Scientist: The target is a response regulator transcription factor from Actinomycetes, possibly a single domain of it: MINSALAGHDDVSQWKKRLVNVSLLSSREREVFLLLGNGSANREIAKRLSLSERTVKAHLTRIMIKLEVESRLQAGLVSCVYQLDARSSIPG

The starting antibody Fv, numbered sequentially along its heavy (H:) and light (L:) chains, is: VH: QVQLVQSGAEVKKPGSSVKVSCKASGGFDELDIISWVRQAPGQGLEWMGWIFPAYGKTNYAQKFQGRVIITADESSNTAYMELNSLKSEDTAVYYCAKYMFILDDSDHGYLIRVLDIWGQGTMVTVSS VL: DIVLTQTPLSLPVSLGDQASISCRSSQSLLGSSGSNLVHWYLQKPGQSPKLLIYKNSTRASGVPDRFSGSGSGTDFTLKISRVEAEDLGVYFCSQDIGWDYITFGAGTKLELK

A model of the two together, with the target as the first chain:
């Protein structure tokens, strides 16, 4: 079952809990974080932000520690939820 | 190169509290996370909780919830673990330890977290 | 909670022997990334624990190649190909799935016969 392969991601509420940690991100970390939610690879992020891939990886590490997530995938899920939640918070 | 230096041994009576200090010789980096782990005589290791000093965030093991308070003072580069309502079974060596973080596989990256640097330990004896 | 069961609890050896220590987990330690998130520590007499192997099979800096880790899911093994005097002490497996807690095995004491 696909659900058993994603057992650690079954509860969307755990990613919502991580949303409060987004405020800990620096401005540059936030830029990387948002691009993770768009499915961008490190090379694409590096090009877009005029950074080396090594620097993008350093930011990724910092993001994951601050968000208390164990993988790039989980960081992207938090970013995706964050961006969808922000759109939902605007009336209309 | 970074060292964690802990306060000295303590002898305590049941019902009292103990507060163990853990000083980082090079100070805390923004992303340092300090765990506290104890070891009763002849026993294994038991995780108590961690603190993220830069942000004051803590996470406690269920067993110690309500009895343990972990704090940090960045100005003195010191973390503290306070254990209240001491019992004889709290007799143990108490360690602080710092996480090392390793990012593996950049495109499918995941974060490995291990306790790399350990303090020398603080013996706390609880006896009447 | 995840329970780690180590066997044996005591492992008497002669120098030069091969040693094998088992760690069995009550739940899979296969992380969301596909890596087994089991770590091994060595505590020498009178010392603090020291990281030996992380992520099941990766040796920490300075750890000799006579140490190897293997296994998957719930069953893990630490092997020492030729035991030396400096290898004596207590070996702990540990897990750190998620950010919620760390679990340690009870330890295996490697000691001379």
């Amino acid at each position: 079952m696909i659900n058993s392969a994603l057992a650690g991601h079954d509860d969307v509420s755990q990613w919502k809990k991580r949303l409060v940690n987004v405020s800990l991100l620096s401005s540059r970390e936030r830029e990387v974080f948002l691009l993770l939610g768009n499915g961008s690879a490190n090379r694409e992020i590096a090009k877009r932000l005029s950074l080396s891939e090594r620097t993008v990886k350093a930011h990724l590490t910092r993001i994951m520690i601050k968000l208390e997530v164990e993988s790039r995938l989980q960081a992207g899920l938090v970013s995706c939820v964050y961006q969808l939640d922000a759109r939902s918070s605007i009336p209309g | 190169q970074v060292q964690l230096v802990q306060s000295g041994a303590e002898v305590k009576k049941p019902g009292s509290s103990v507060k163990v200090s853990c000083k980082a010789s090079g100070g805390f980096d923004e992303l340092d996370i300090i765990s506290w782990v104890r070891q009763a005589p002849g026993q294994g290791l038991e995780w108590m909780g961690w603190i993220f000093p830069a942000y004051g965030k803590t996470n406690y093991a269920q067993k110690f919830q309500g009895r343990v308070i972990i704090t940090a003072d960045e100005s003195s580069n010191t973390a503290y673990m306070e254990l209240n309502s001491l019992k004889s079974e709290d007799t143990a060596v108490y360690y602080c330890a710092k996480y090392m973080f390793i990012l593996d596989d950049s495109d499918h990256g995941y974060l490995i977290r291990v306790l790399d640097i350990w303090g020398q330990g603080t013996m706390v004896t609880v006896s009447s | 909670d995840i329970v780690l069961t180590q066997t044996p609890l005591s492992l008497p050896v002669s120098l030069g022997d091969q040693a094998s220590i088992s760690c069995r987990s009550s739940q899979s330690l296969l992380g969301s990334s596909g890596s087994n998130l089991v770590h091994w520590y060595l505590q020498k007499p009178g010392q603090s624990p020291k990281l030996l192997i992380y992520k099941n099979s990766t040796r920490a800096s300075g750890v000799p190649d006579r140490f190897s880790g293997s296994g998957s899911g719930t069953d893990f093994t630490l092997k020492i190909s030729r035991v030396e005097a400096e290898d004596l002490g207590v070996y702990f497996c540990s897990q750190d799935i998620g950010w919620d807690y760390i679990t340690f095995g009870a330890g295996t004491k490697l000691e001379l016969k």

Colleague: All structures and binding effects discussed here are computed rather than measured.

Scientist: What happens with H:Leu103Met and H:Leu111Thr?

Colleague: Predicted binding is about the same, so the starting design stays. Methionine meets target Thr61 in place of Lys57, Leu60 and Met64. Threonine keeps the old leucine's contact with target Met64 and Ile65, plausibly through its methyl group, and the backbone hydrogen bond to Glu70 survives.

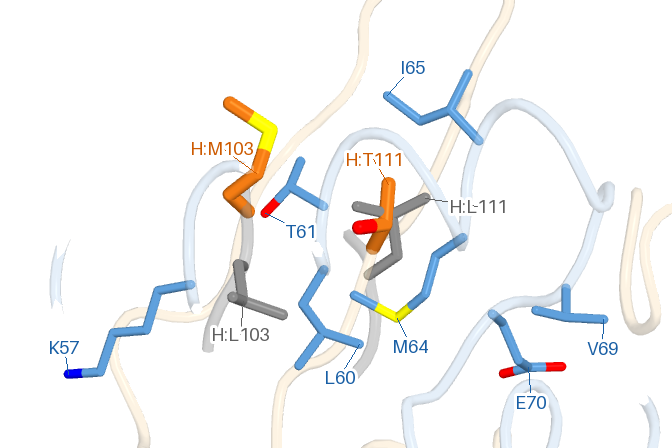
H:Leu111Thr and H:Leu103Met near target Thr61, Met64, Ile65 and Glu70, with old side chains gray, new ones orange and target residues blue. Each close-up shows one of several predicted models, with close polar atoms joined by dashes; the discussion ignores those that don't recur across predictions.

Scientist: And H:Leu31Glu, H:Phe101Ser, H:Leu111Val and L:Ser32Asn together?

Colleague: That variant is predicted to bind far worse. It has no reliable placement on the target, so its contacts are unknown. The original heavy-chain residues all lie against target Ile65, and shrinking them or making them polar may dismantle a hydrophobic cluster, though no single mutation can be blamed.

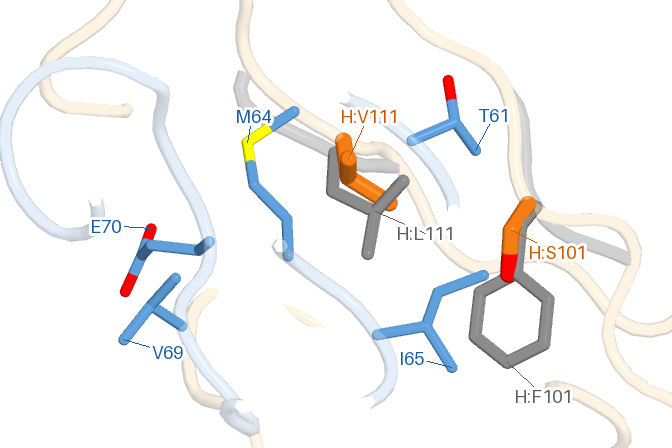
H:Leu111Val and H:Phe101Ser with target Met64, Ile65 and Glu70.

Scientist: What if L:Ser32Asn comes with H:Leu31Tyr instead?

Colleague: Expected affinity hardly moves. Tyrosine gives up leucine's contact with target Ile65 but stays against Arg62 and Lys66 and adds a hydrogen bond to Glu29, perhaps an even trade. H:Glu30 loses its salt bridge to target Arg62, while L:Asn32, like the serine, makes no lasting contact.

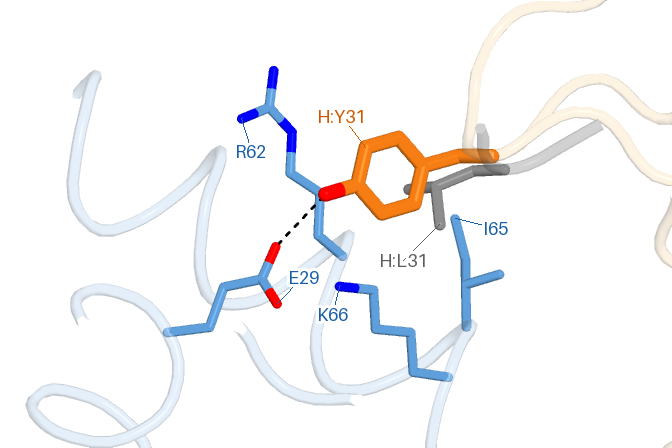
H:Leu31Tyr beside target Glu29, Arg62, Ile65 and Lys66.

Scientist: How about H:Leu103Tyr with L:Ser32Tyr?

Colleague: The modelled interaction is about as strong as before. H:Tyr103 keeps target Met64 but lets go of Lys57 and Leu60, and L:Tyr32 only grazes Glu70 and Gln74. L:Trp99 loses its contact with target Ile65 and its hydrogen bonds to the target backbone. The contacts don't explain why this costs so little.

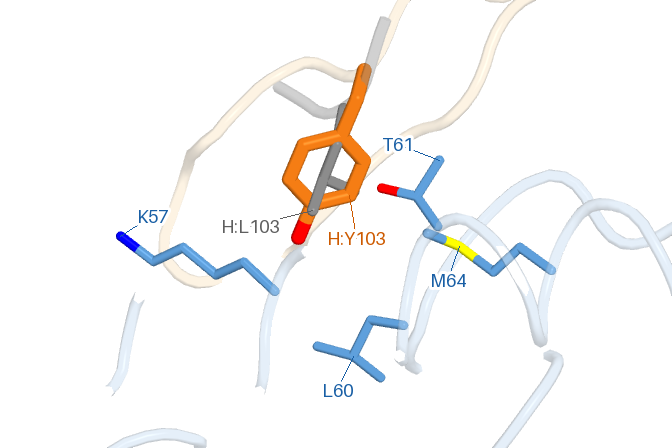
H:Leu103Tyr with target Lys57, Leu60, Thr61 and Met64.

Scientist: What do H:Met100Arg and L:Leu37Ile do?

Colleague: They are expected neither to help nor to hurt. Both sit in binding loops, but neither position holds steadily to the target before or after, which may be why even a new charge is tolerated. Nearby, H:Leu103 loses contact with target Met64.

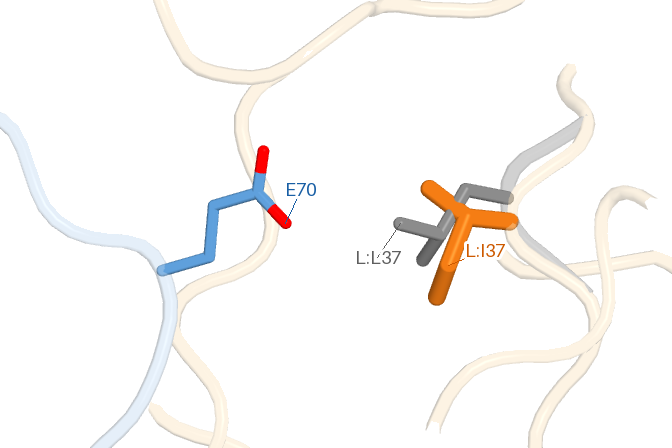
L:Leu37Ile shown with target Glu70.

Scientist: Take H:Glu30Gln, H:Trp50Tyr, H:Asp107Tyr and H:Tyr110Asn.

Colleague: Predicted affinity is essentially unchanged. H:Gln30 replaces salt bridges to target Arg62 and Lys66 with a hydrogen bond to Arg62. H:Tyr50 hydrogen-bonds to target Glu68, where tryptophan simply rested against it. The small H:Asn110 only brushes target Glu70 and Ser71, which the ring covered, and heavy position 107 stays unengaged. The new polar contacts may offset the losses.

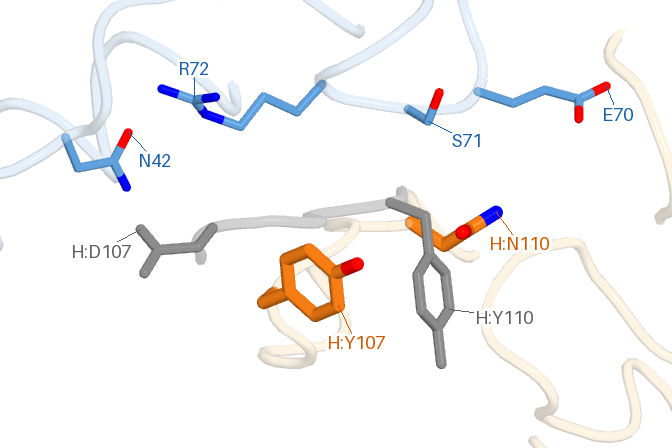
H:Tyr110Asn and H:Asp107Tyr with target Asn42, Glu70, Ser71 and Arg72.

Scientist: What about H:Tyr55Asn, H:Ser106Arg, H:Leu111Ile and L:Gly98Arg?

Colleague: This set is expected to reduce affinity sharply. Asparagine scarcely reaches target Leu24, which the tyrosine ring covered, and neither arginine finds a firm partner. H:Ile111 retains target Met64, Ile65 and the backbone bond to Glu70, but H:Leu103 slips off Lys57 and Met64. Lost hydrophobic contact may contribute, though the mutations' effects can't be separated.

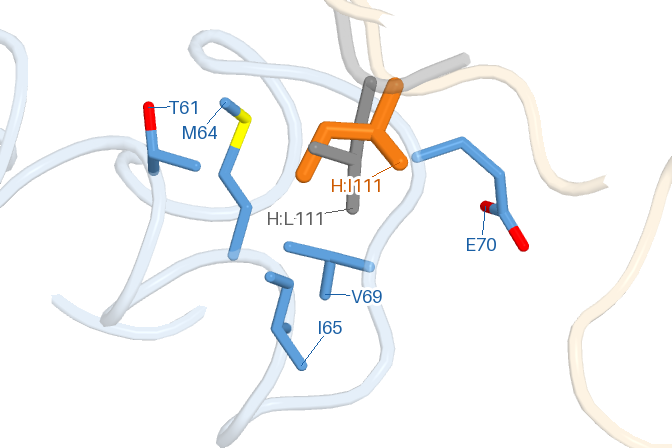
H:Leu111Ile among target Met64, Ile65, Val69 and Glu70.

Scientist: And H:Ile33Arg, H:Phe52Tyr, H:Phe101Met and L:Leu37His?

Colleague: The modelled interaction gets much weaker. H:Tyr52 gains a hydrogen bond to the backbone of target Ile65, L:His37 gains one to Glu70, H:Met101 still meets Ile65, and H:Arg33 merely skims Glu68. However, L:Trp99 loses its hold on target Ile65 and Val69, and L:Asp100 ends up near the similarly charged Glu68. Extra hydrogen bonds apparently can't make up for the disturbance around them.

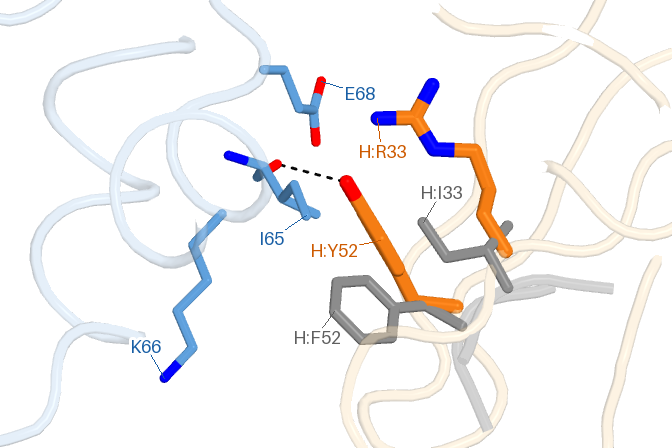
H:Phe52Tyr and H:Ile33Arg near target Ile65, Lys66 and Glu68.

Scientist: What comes of H:Phe101Gly with H:Leu111Lys?

Colleague: Binding is predicted to be far worse, with no dependable bound arrangement to inspect. Both original CDR-H3 side chains cover target Ile65, and the leucine also covers Met64. Removing the ring while bringing a charge to that nonpolar patch is a likely cause.

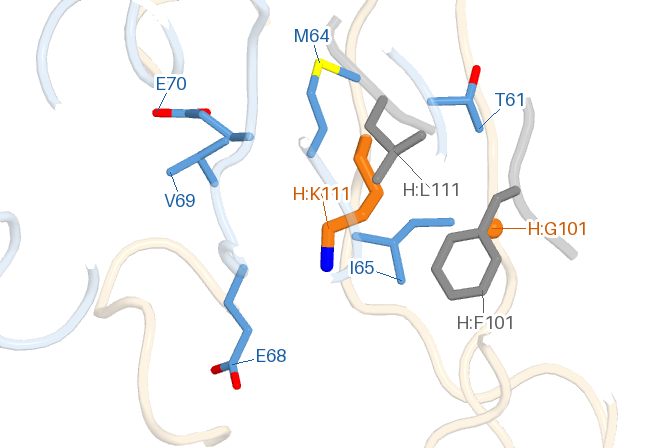
H:Leu111Lys and H:Phe101Gly with target Met64, Ile65 and Glu70.

Scientist: Consider H:Leu31Phe, H:Tyr55Phe, L:Ser32His and L:Trp99Phe.

Colleague: Together they are expected to hurt a great deal. L:Phe99 lies against target Glu68, Val69 and Glu70, but loses Ile65 and lacks tryptophan's ring NH for bonding to the backbone. H:Phe31 keeps target Arg62 while losing Ile65 and Lys66. H:Phe55 keeps target Leu24 and adds Lys66, and L:His32 just reaches Glu70. Since the tryptophan's hydrogen bonds also vanish in neutral variants, I suspect the combined losses matter more than those bonds alone.

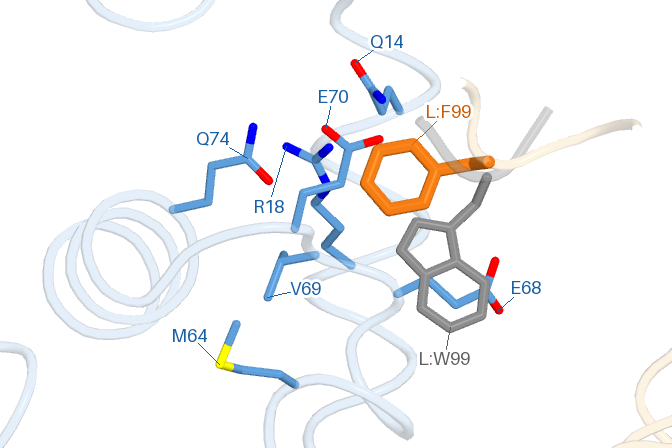
L:Trp99Phe beside target Glu68, Val69 and Glu70.

Scientist: How do H:Leu31Ile, H:His108Lys, H:Tyr110Phe and H:Leu111Ser fare?

Colleague: They are expected to reduce affinity greatly, leaving the start as the best design so far. H:Ile31 preserves leucine's contacts, H:Lys108 adds a backbone bond to target Arg72, and H:Phe110 keeps Ser71 but not Glu70. H:Ser111 holds its backbone bond to target Glu70 yet loses Met64 and Ile65. The tolerated threonine keeps both, so that lost cover is a plausible contributor.

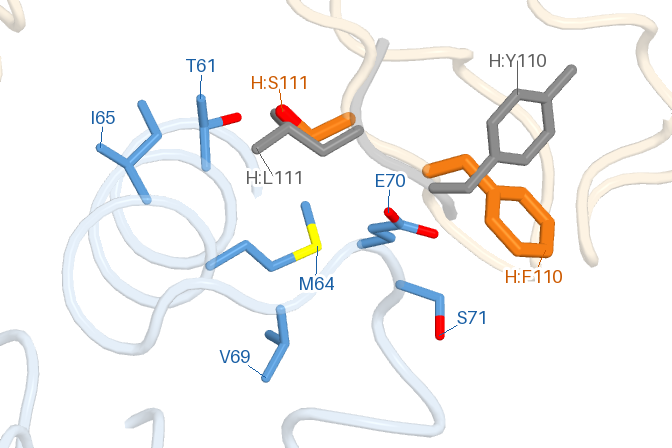
H:Leu111Ser and H:Tyr110Phe near target Met64, Ile65, Glu70 and Ser71.

Scientist: What about H:Gly109Gln with L:Leu29His?

Colleague: This variant is predicted to bind better and becomes the best design so far, carrying both mutations forward. Glutamine makes the same backbone hydrogen bond to target Arg72 as glycine, and light position 29, in CDR-L1, has no stable contact either way. The contacts don't account for the gain.

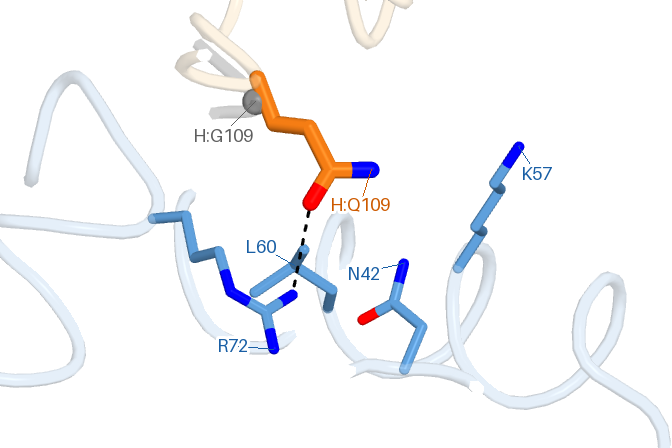
H:Gly109Gln with target Asn42, Lys57, Leu60 and Arg72.

Scientist: On that background, what do L:Leu30Val and L:Gly34Ser do?

Colleague: Modelled binding stays level, so neither is kept. Light position 30 remains unengaged, while L:Ser34 gains a hydrogen bond to target Glu70. Such a bond may do little more than replace one to water.

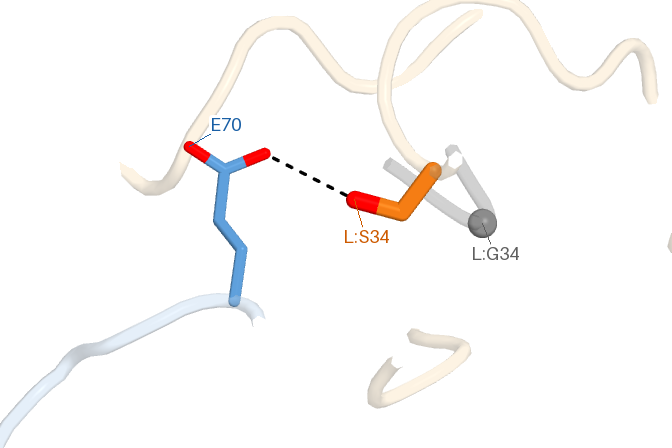
L:Gly34Ser beside target Glu70.

Scientist: And H:Gln109Gly, H:Tyr110Leu, L:Ser33Pro and L:Asp96Asn?

Colleague: They are expected to enhance affinity, and all pass into the best design so far. The restored glycine keeps the backbone bond to target Arg72, and leucine takes over tyrosine's contact with Ser71. Neither light-chain mutation makes a lasting contact. Elsewhere, H:Leu103 gains target Leu60, H:Asp105 settles against Lys57, and L:Ser32 hydrogen-bonds to Glu70. The loops may be seated better, but no single mutation can take the credit.

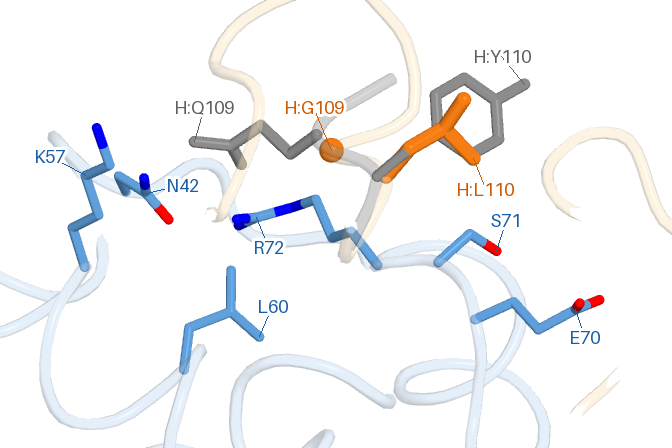
H:Gln109Gly and H:Tyr110Leu with target Glu70, Ser71 and Arg72.

Scientist: From there, what about H:Leu103Tyr and H:Leu110Tyr?

Colleague: Predicted binding is much the same, and neither is adopted. H:Tyr103 keeps leucine's contacts with target Lys57, Leu60 and Met64 and adds a hydrogen bond to Asn42. H:Tyr110 rests against target Ser71 as leucine does. Both positions seem to accept either side chain.

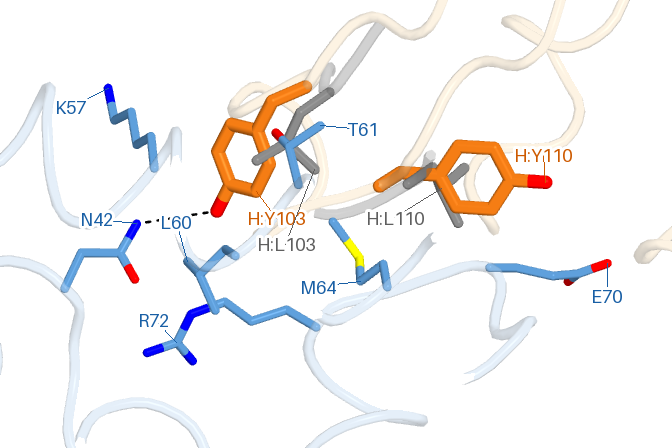
H:Leu103Tyr and H:Leu110Tyr with target Asn42, Lys57, Leu60, Met64 and Glu70.

Scientist: What happens with H:Gly109Gln and H:Arg113Pro?

Colleague: The modelled interaction gets far weaker. Glutamine adds contact with target Leu60 and Arg72, but proline removes the salt bridge to Glu70, and L:Trp99 loosens its hold on Glu68 and Val69. Because the same glutamine appears in an improved variant, proline is the likelier cause, through lost charge or a distorted CDR-H3.

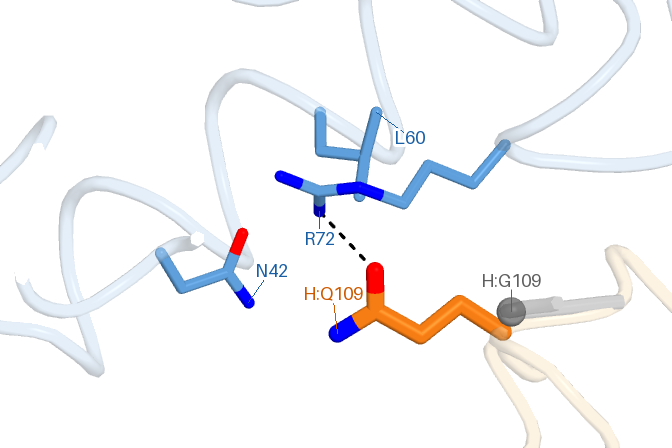
H:Gly109Gln near target Asn42, Leu60 and Arg72.

Scientist: And H:Leu31Gly, H:His108Thr, H:Arg113Ser and L:Asp100Leu?

Colleague: That combination is expected to hurt, so it is dropped. Glycine leaves only faint contact with target Arg62 and Ile65, serine loses the Glu70 salt bridge, and leucine loses aspartate's hydrogen bond to Gln14. H:Thr108 stays as peripheral as the histidine, while H:Leu111 comes away from target Ile65. Both nonpolar and charged losses could contribute.

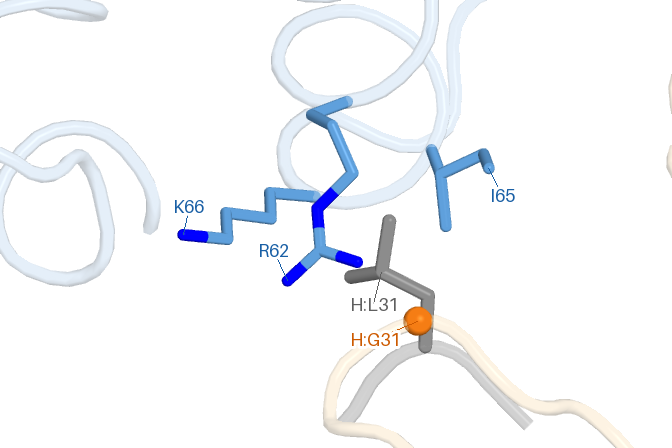
H:Leu31Gly with target Arg62, Ile65 and Lys66.

Scientist: Which design is best overall?

Colleague: The one with H:Tyr110Leu, L:Leu29His, L:Ser33Pro and L:Asp96Asn, which is predicted to bind far better than the start: VH: QVQLVQSGAEVKKPGSSVKVSCKASGGFDELDIISWVRQAPGQGLEWMGWIFPAYGKTNYAQKFQGRVIITADESSNTAYMELNSLKSEDTAVYYCAKYMFILDDSDHGLLIRVLDIWGQGTMVTVSS VL: DIVLTQTPLSLPVSLGDQASISCRSSQSHLGSPGSNLVHWYLQKPGQSPKLLIYKNSTRASGVPDRFSGSGSGTDFTLKISRVEAEDLGVYFCSQNIGWDYITFGAGTKLELK

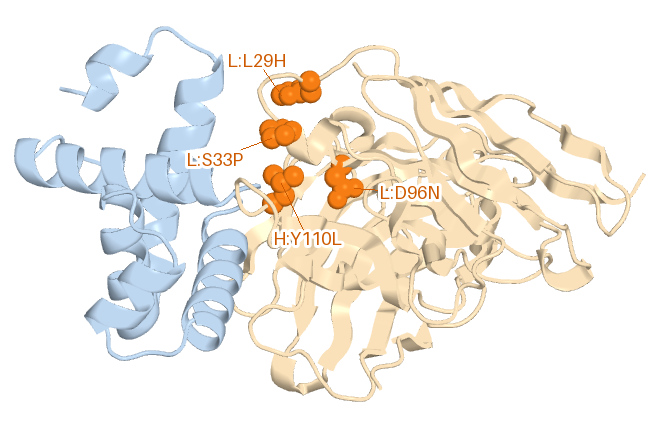
The whole final complex, with the target pale blue, the binder pale orange and side chains that differ from the start as orange spheres.

Scientist: So what does this target want from a binder?

Colleague: The predictions favor hydrophobic cover around target Met64 and Ile65, supplied by H:Leu31, H:Phe52, H:Phe101, H:Leu111 and L:Trp99. Tyrosine is tolerated at heavy position 31 and threonine at 111, while heavy positions 103 and 110 accept several side chains. H:Gly109 and H:Leu111 fasten CDR-H3 to the backbone of target Arg72 and Glu70.

Around that core they favor complementary charges, especially H:Arg113 against target Glu70. H:Lys57 pairs with target Glu68, H:Asp105 with target Lys57, and H:Glu30 with target Arg62 and Lys66, although glutamine is tolerated there.

With the caution that these mutations all come in groups, the predictions argue against replacing H:Phe101, L:Trp99 or H:Arg113, putting serine or lysine at heavy position 111, or trading hydrophobic contact for extra hydrogen bonds. They favor keeping the core intact and varying the loop residues around it.